# Editing a minibinder against a diamine N-acetyltransferase

The target is a diamine N-acetyltransferase from Cytophagales. Its binding site centres on a helix bearing hydrophobic and acidic side chains, with loops and arginines nearby.

Target sequence: MSLLLHGTDIALRPATRQDRHPIFEWLAHSDLTPLMLGPPTFPENPAPTWVEFVHDYAASYFDDTAPLQGRCFVIERNGEAIGQINYNAIDPERRATELDIWLAHSRHAGKGYGPDAIQTLCTYLAETFGCRDVYLAPSRRNAGAVRAYAKAGFAETPEAPPWFVPDYPDTVVMVKRLLP

Starting minibinder, 75 residues: MLRLRLRFDGVENTIEFPDAPPFDIEVERFDDPDVPEEVSVVTLKTDEGVRKAFVTYDPENGLKARFRRSRQRAR

Backbone model:
């Protein structure tokens, strides 16, 4: 996959191996890290190490070798990398996946870039893979993220697919329906 | 129940932990071009949840383990 996905104010560039470490740093060592990982998991369950991150986001997320197993994209605005968004393995029976998203710095937050990136990737998933449902599972403590996902068309759901494993004890499972 | 079997000079000894919760254990070698050190991932599945340990071996310092709750989304 070599194509650029165009949103309204951002673009999604398929991530390469050179992006792997910067993407990790935004998750583990940025000013947004405490918000994303906060209590009760953080600080008792610290930010991931490089090895843990690489285990969670395999090398195939950073090339075109296994597109059905997940893929990372760099969120770009005016040529600047401002964050990342990925989908994970696609459930072929349910035609469903989940997303992870994080920005590089808090200065990019609150400007509509997250919802723009989410919508852009969801359109791609529907058109390319026939994906029907997309899930997100933020911590309830991250009210900004929950509100942003609602603005992007996600709704809270009591039911998650059997393969879904929440990261947080206070997880809100949210779903966006892409196809009827 | 956890049961640990130890062998010393051909003699087998068993240590039992009858109060341990039921569990399954899974060990995999982790191989990635961006992780040069040798890493094994030990997954412990219990009725209380899943935990992972990332075990590295350093010839000078021996085995090191770091236990974390898994971030495995959908897997």
């Amino acid at each position: 996959m070599s194509l650029l996905l165009h949103g309204t104010d951002i673009a999604l560039r398929p991530a390469t191996r050179q992006d792997r470490h910067p993407i990790f740093e935004w998750l583990a060592h940025s000013d947004l890290t405490p918000l994303m990982l906060g209590p009760p998991t953080f600080p008792e369950n610290p930010a991931p190490t490089w090895v843990e991150f690489v285990h969670d986001y395999a090398a195939s997320y950073f090339d075109d070798t296994a597109p059905l197993q997940g893929r990372c994209f760099v969120i770009e605005r005016n040529g600047e990398a401002i964050g990342q968004i990925n989908y994970n393995a696609i459930d072929p029976e349910r035609r469903a996946t989940e997303l992870d998203i994080w920005l590089a710095h808090s200065r990019h937050a609150g400007k509509g870039y997250g919802p723009d990136a989410i919508q852009t990737l969801c359109t791609y998933l529907a058109e390319t893979f026939g994906c029907r449902d997309v899930y997100l599972a933020p911590s309830r403590r991250n009210a900004g993220a929950v509100r942003a996902y609602a603005k992007a068309g996600f709704a809270e759901t009591p039911e998650a697919p059997p393969w879904f494993v929440p990261d947080y004890p206070d997880t809100v499972v949210m779903v966006k329906r892409l196809l009827p | 129940m956890l049961r640990l079997r130890l062998r010393f000079d051909g003699v087998e000894n068993t240590i039992e932990f009858p109060d341990a919760p039921p569990f399954d254990i899974e060990v995999e070698r982790f191989d990635d071009p961006d992780v040069p050190e040798e890493v094994s991932v030990v997954t412990l599945k219990t009725d209380e949840g899943v935990r992972k340990a990332f075990v590295t071996y350093d010839p000078e310092n021996g085995l090191k383990a770091r236990f974390r709750r898994s971030r495995q989304r959908a897997r």

All structures and changes in binding described here are computed, not measured at the bench. Every edit is made to the binder, and each design is built on and compared with the current lead, initially the starting sequence.

## V41R + R75E

What happens when a strand gains a charge and the terminal side chain reverses its own?

Prediction: V41R + R75E reduces predicted binding. Binder V41 rests against target H55, while R75 has no stable partner. Arginine may fit poorly beside the histidine, but the variant cannot be placed reliably, so the cause is uncertain.

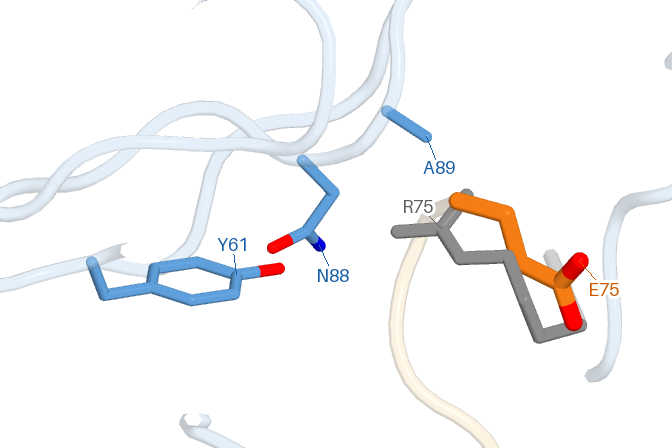
R75E overlaid on the earlier pose, with the old side chain gray, the new one orange and target Y61, N88 and A89 blue. The close-ups each come from a single predicted structure, whose polar contacts are dashed; the text counts only contacts that most of the models share.

## D32V + D34L

Can hydrophobic residues replace two loop aspartates?

Prediction: D32V + D34L is expected to reduce affinity sharply. In the current lead, both aspartates form salt bridges with target R20, and D34 also pairs with target R17. No dependable pose remains, plausibly because neither replacement complements those positive charges.

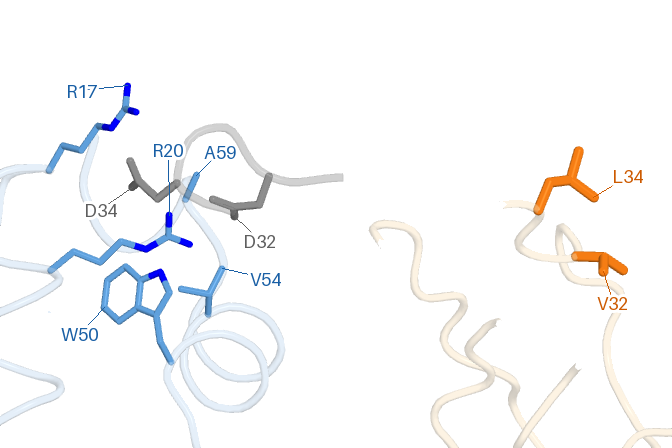
D32V + D34L overlaid on the earlier pose, near target R17, R20, W50 and V54.

## E28L + P33V

What about exchanging a glutamate and a proline for branched hydrocarbon side chains?

Prediction: E28L + P33V is predicted to be strongly deleterious. Binder E28 only grazes target H55, whereas P33 lies against target R17 and hydrogen-bonds to it through the backbone. The variant's placement is uncertain. Losing proline might loosen the aspartate-bearing loop, though either edit could be responsible.

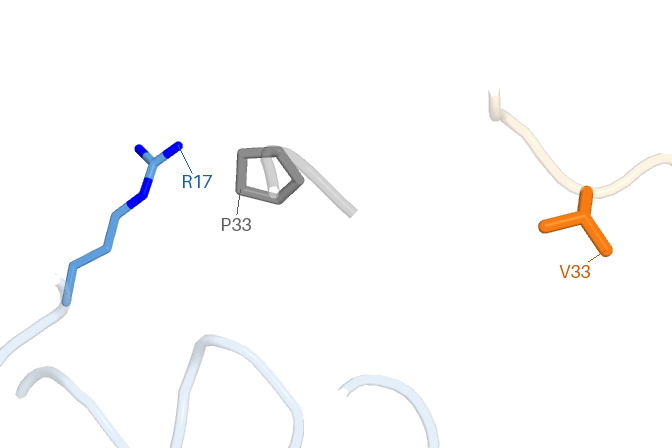
P33V overlaid on the earlier pose, beside target R17.

## G49N + Q72V

How does the binder respond when one loop gains an amide and another loses one?

Prediction: G49N + Q72V improves predicted binding and becomes the current lead. Binder Q72 only brushes target D56 and V165. In a shifted pose, V72 nestles among target P48, E52, F53, D56 and Y57, its backbone hydrogen-bonding to the last two. Binder K52 gains a salt bridge to target D56, while N49 just reaches target V165. Burying valine is a likely explanation, although the edits are not separated.

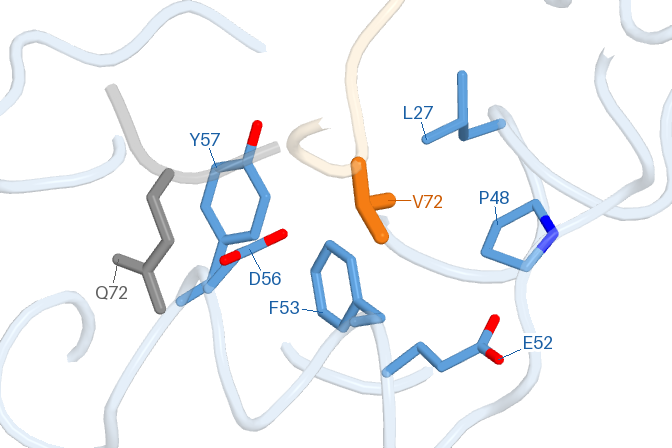
Q72V among target P48, F53, D56 and Y57, with the old binder overlaid on the new pose.

## D32W + R73Y

Can aromatic rings stand in for two charges?

Prediction: With D32W + R73Y, predicted binding is greatly reduced. Binder D32 pairs with target R20, and binder R73 with target E98 and D100. Neutral rings cannot reproduce these salt bridges, which may explain why no reliable pose emerges.

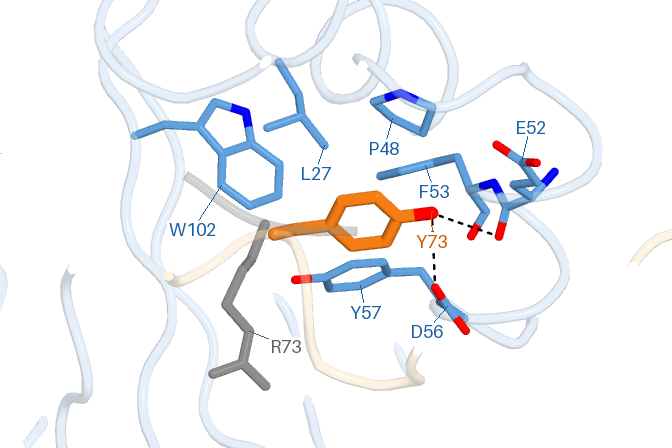
R73Y with target P48, F53, Y57 and W102.

## F54L + R73I

Do smaller aliphatic side chains suit these positions?

Prediction: F54L + R73I is expected to reduce affinity substantially. Binder F54 lies against target E52 and H55. Leucine offers less surface, and isoleucine cannot keep R73's salt bridges. Either loss could matter, and the new contacts cannot be assigned with confidence.

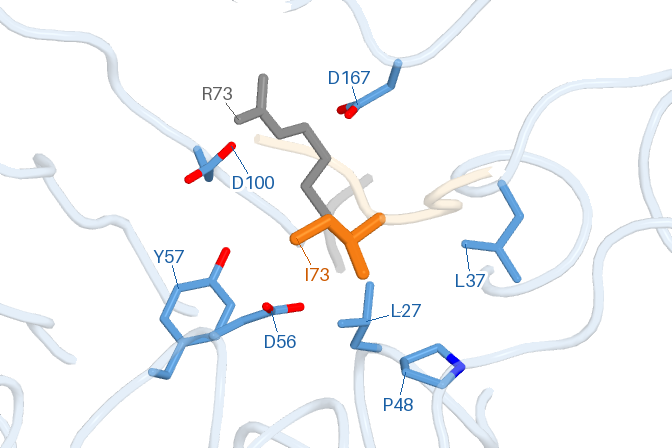
R73I with target L37, Y57, D100 and D167.

## F30S + F54H

What if two phenylalanines become polar?

Prediction: F30S + F54H causes a large drop in predicted binding. Together, the binder's two rings cover target V51, E52, V54 and H55. The variant finds no convincing pose, suggesting that this helix face prefers a nonpolar covering.

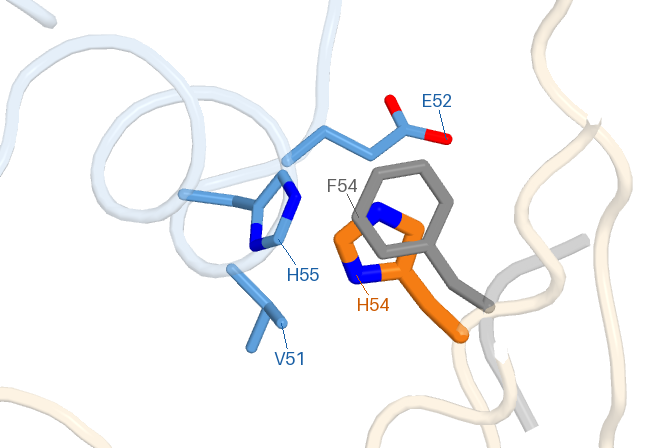
F54H beside target V51, E52 and H55.

## D34W + V35N

How does the acidic loop take to a large ring and an amide?

Prediction: D34W + V35N is predicted to be highly deleterious. Binder W34 still touches target R17 and R20, but lacks aspartate's salt bridges and its backbone hydrogen bond to target W50. Binder N35 gives up valine's packing against target V51 and V54. Bulk and polarity apparently cannot replace these matched contacts.

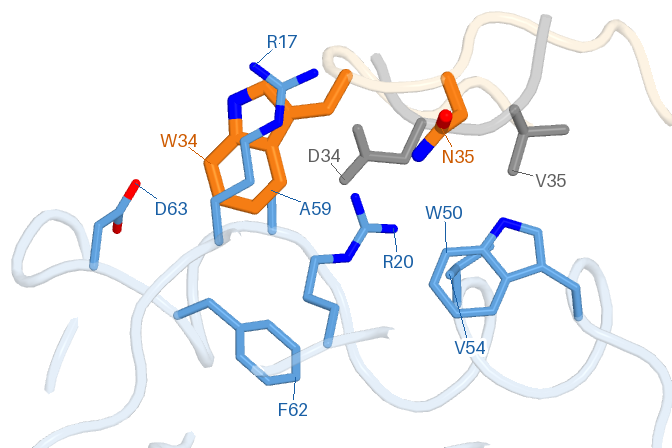
D34W + V35N near target R17, R20, W50 and V54.

## R71A + R73F

What follows when two tail arginines turn nonpolar?

Prediction: R71A + R73F is expected to reduce affinity. Binder R71 hydrogen-bonds to target D56, Y61 and N88 and pairs with target D100. After the pose shifts, A71 merely skims target V165 and D167, and F73 has no lasting contact. This acidic region probably favors positive side chains.

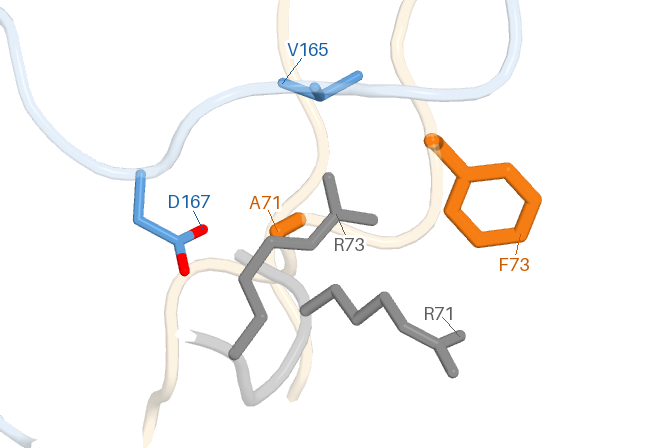
R71A + R73F near target V165 and D167, with the old binder overlaid on the new pose.

## V55F + R69L

Do two strand positions without stable target contacts matter?

Prediction: V55F + R69L is predicted to be beneficial, and both edits join the current lead. Binder L69 now packs against target Y168, while F55 stays out of the interface. The new contact may outweigh the packing lost between binder F30 and target V51 and between binder R66 and target E52, though F55 could act indirectly.

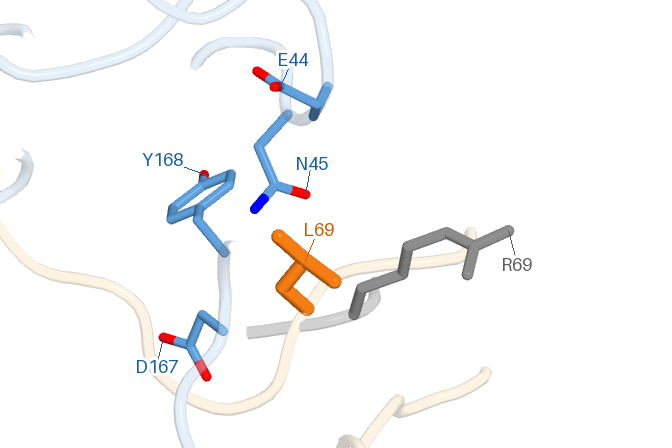
R69L near target E44, N45, D167 and Y168.

## F67K + S70G

What do lysine and glycine bring where the last strand meets the tail?

Prediction: F67K + S70G is expected to enhance affinity and is carried forward. Binder position 67 has no stable target contact before or after. G70 trades serine's hydrogen bond to target D167 for glancing contacts with target D56 and D167. The contacts do not explain the gain.

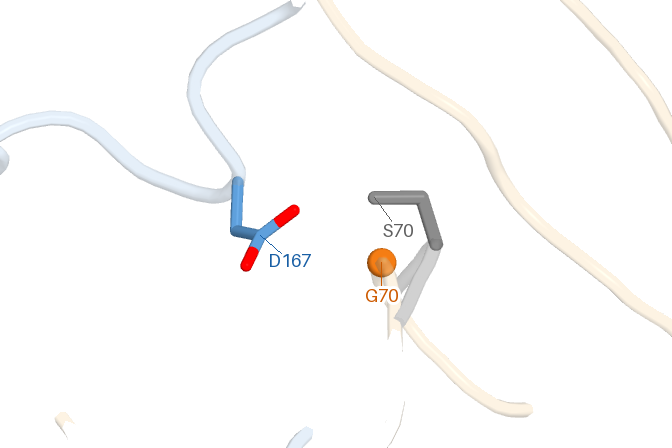
S70G beside target D167.

## E28R + R75Q

What comes of reversing one charge and removing another?

Prediction: Predicted binding falls steeply with E28R + R75Q. Binder positions 28 and 52 both lose hydrogen bonds to target H55. Binder R75, by now engaged, forms a salt bridge with target D167. Glutamine loses this while keeping the backbone bonds to target M36 and S139. Either site could account for the drop.

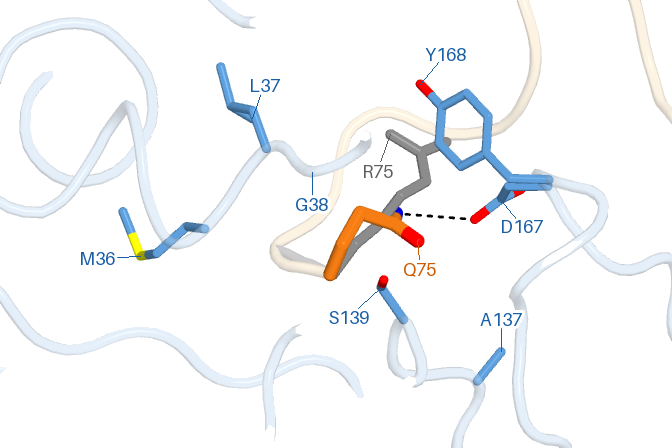
R75Q with target M36, S139, D167 and Y168.

## P33E + V72N

How do extra polar groups fare in these two loops?

Prediction: P33E + V72N greatly reduces predicted binding. Binder E33 gains a salt bridge to target R17. N72 hydrogen-bonds to target E52 and D56 but loses valine's contacts with target F53 and Y57, and neighbouring binder R71 rearranges. The new polar bonds seem insufficient to repay the lost packing, although removing proline may also contribute.

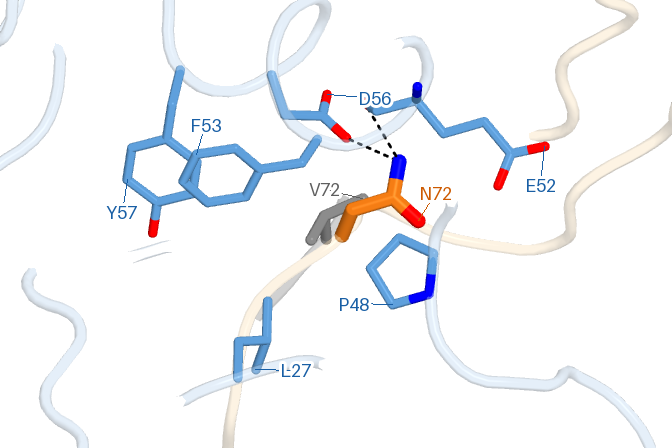
V72N among target P48, E52, F53, D56 and Y57.

## P33Y + R73F

Is there a place for aromatic rings in the acidic loop and the tail?

Prediction: P33Y + R73F is predicted to be strongly deleterious. In a shifted pose, Y33 meets target R17 and A59, and F73 meets target L37. The salt bridges from binder R73 to target E98 and D100 vanish, as does that from binder R66 to target E52, probably outweighing the added packing.

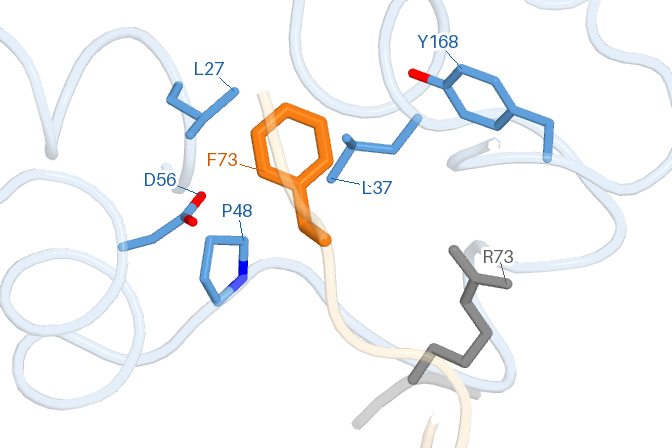
R73F near target L27, L37 and P48, with the old binder overlaid on the new pose.

## L69Y + A74L

What does enlarging two nonpolar residues do?

Prediction: L69Y + A74L leaves predicted binding essentially unchanged, so the current lead stays. Binder Y69, like the leucine in the current lead, makes only glancing contacts. L74 exchanges alanine's packing against target M36 and W102 for light contact with target D100 and Y168, and binder R71 loses hydrogen bonds. Why these losses are tolerated is unclear.

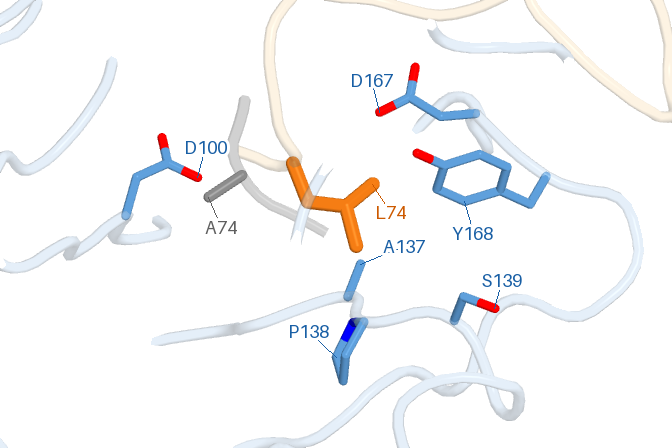
A74L near target D100 and Y168, with the old binder overlaid on the new pose.

## T56I + A74V

And how do β-branched hydrophobic residues fit?

Prediction: T56I + A74V is expected to reduce affinity markedly. Binder I56 gains packing against target V51 and E52, but V74 loses alanine's contacts with target M36 and W102. The pose shifts, and binder E28 and K52 lose their hydrogen bonds to target H55. Either edit might displace the binder, but size alone at 74 is an unlikely cause, given the tolerated leucine.

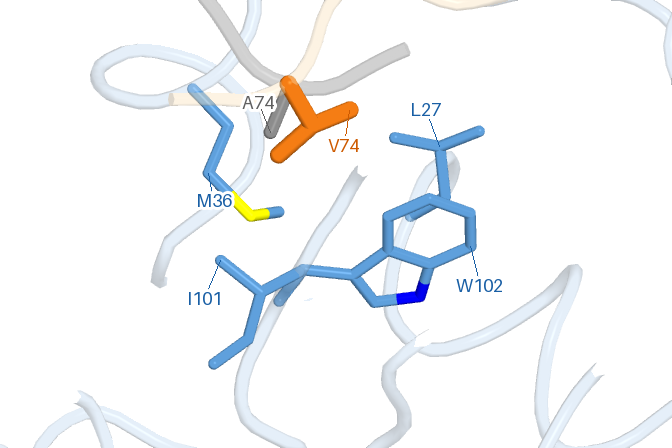
A74V with target L27, M36, I101 and W102.

## What this target wants from a binder

The best design carries G49N + V55F + F67K + R69L + S70G + Q72V. Its interface is modelled with confidence, and its predicted binding is greatly improved over the start.

Final sequence: MLRLRLRFDGVENTIEFPDAPPFDIEVERFDDPDVPEEVSVVTLKTDENVRKAFFTYDPENGLKARKRLGRVRAR

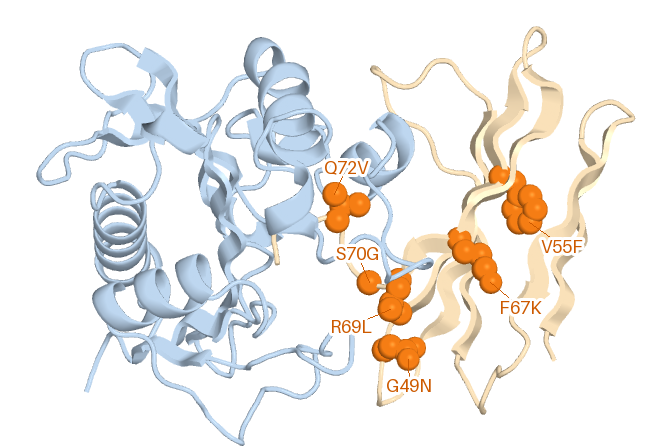
The final complex, with the target pale blue, the binder pale orange and side chains that differ from the start as orange spheres.

The predictions favor a nonpolar centre. Binder F30, V35, V39, V41 and F54 cover the target helix around V51, V54 and H55, while a compact hydrophobic residue at binder position 72 fits beside target P48, F53 and Y57.

Around that centre, they favor complementary charges. Binder D32 and D34 face target R17 and R20. Binder R66 and R68 pair with target E52, binder R71 and R73 with the target's E98/D100 patch, and binder R75 with target D167. Binder E28 and K52 hydrogen-bond to target H55, and the lysine also pairs with target D56.

The predictions argue against trading these salt bridges for hydrophobic bulk, making the central packing residues polar, or replacing binder P33. Because the edits come in pairs, these broad patterns are better supported than the contribution of any single residue.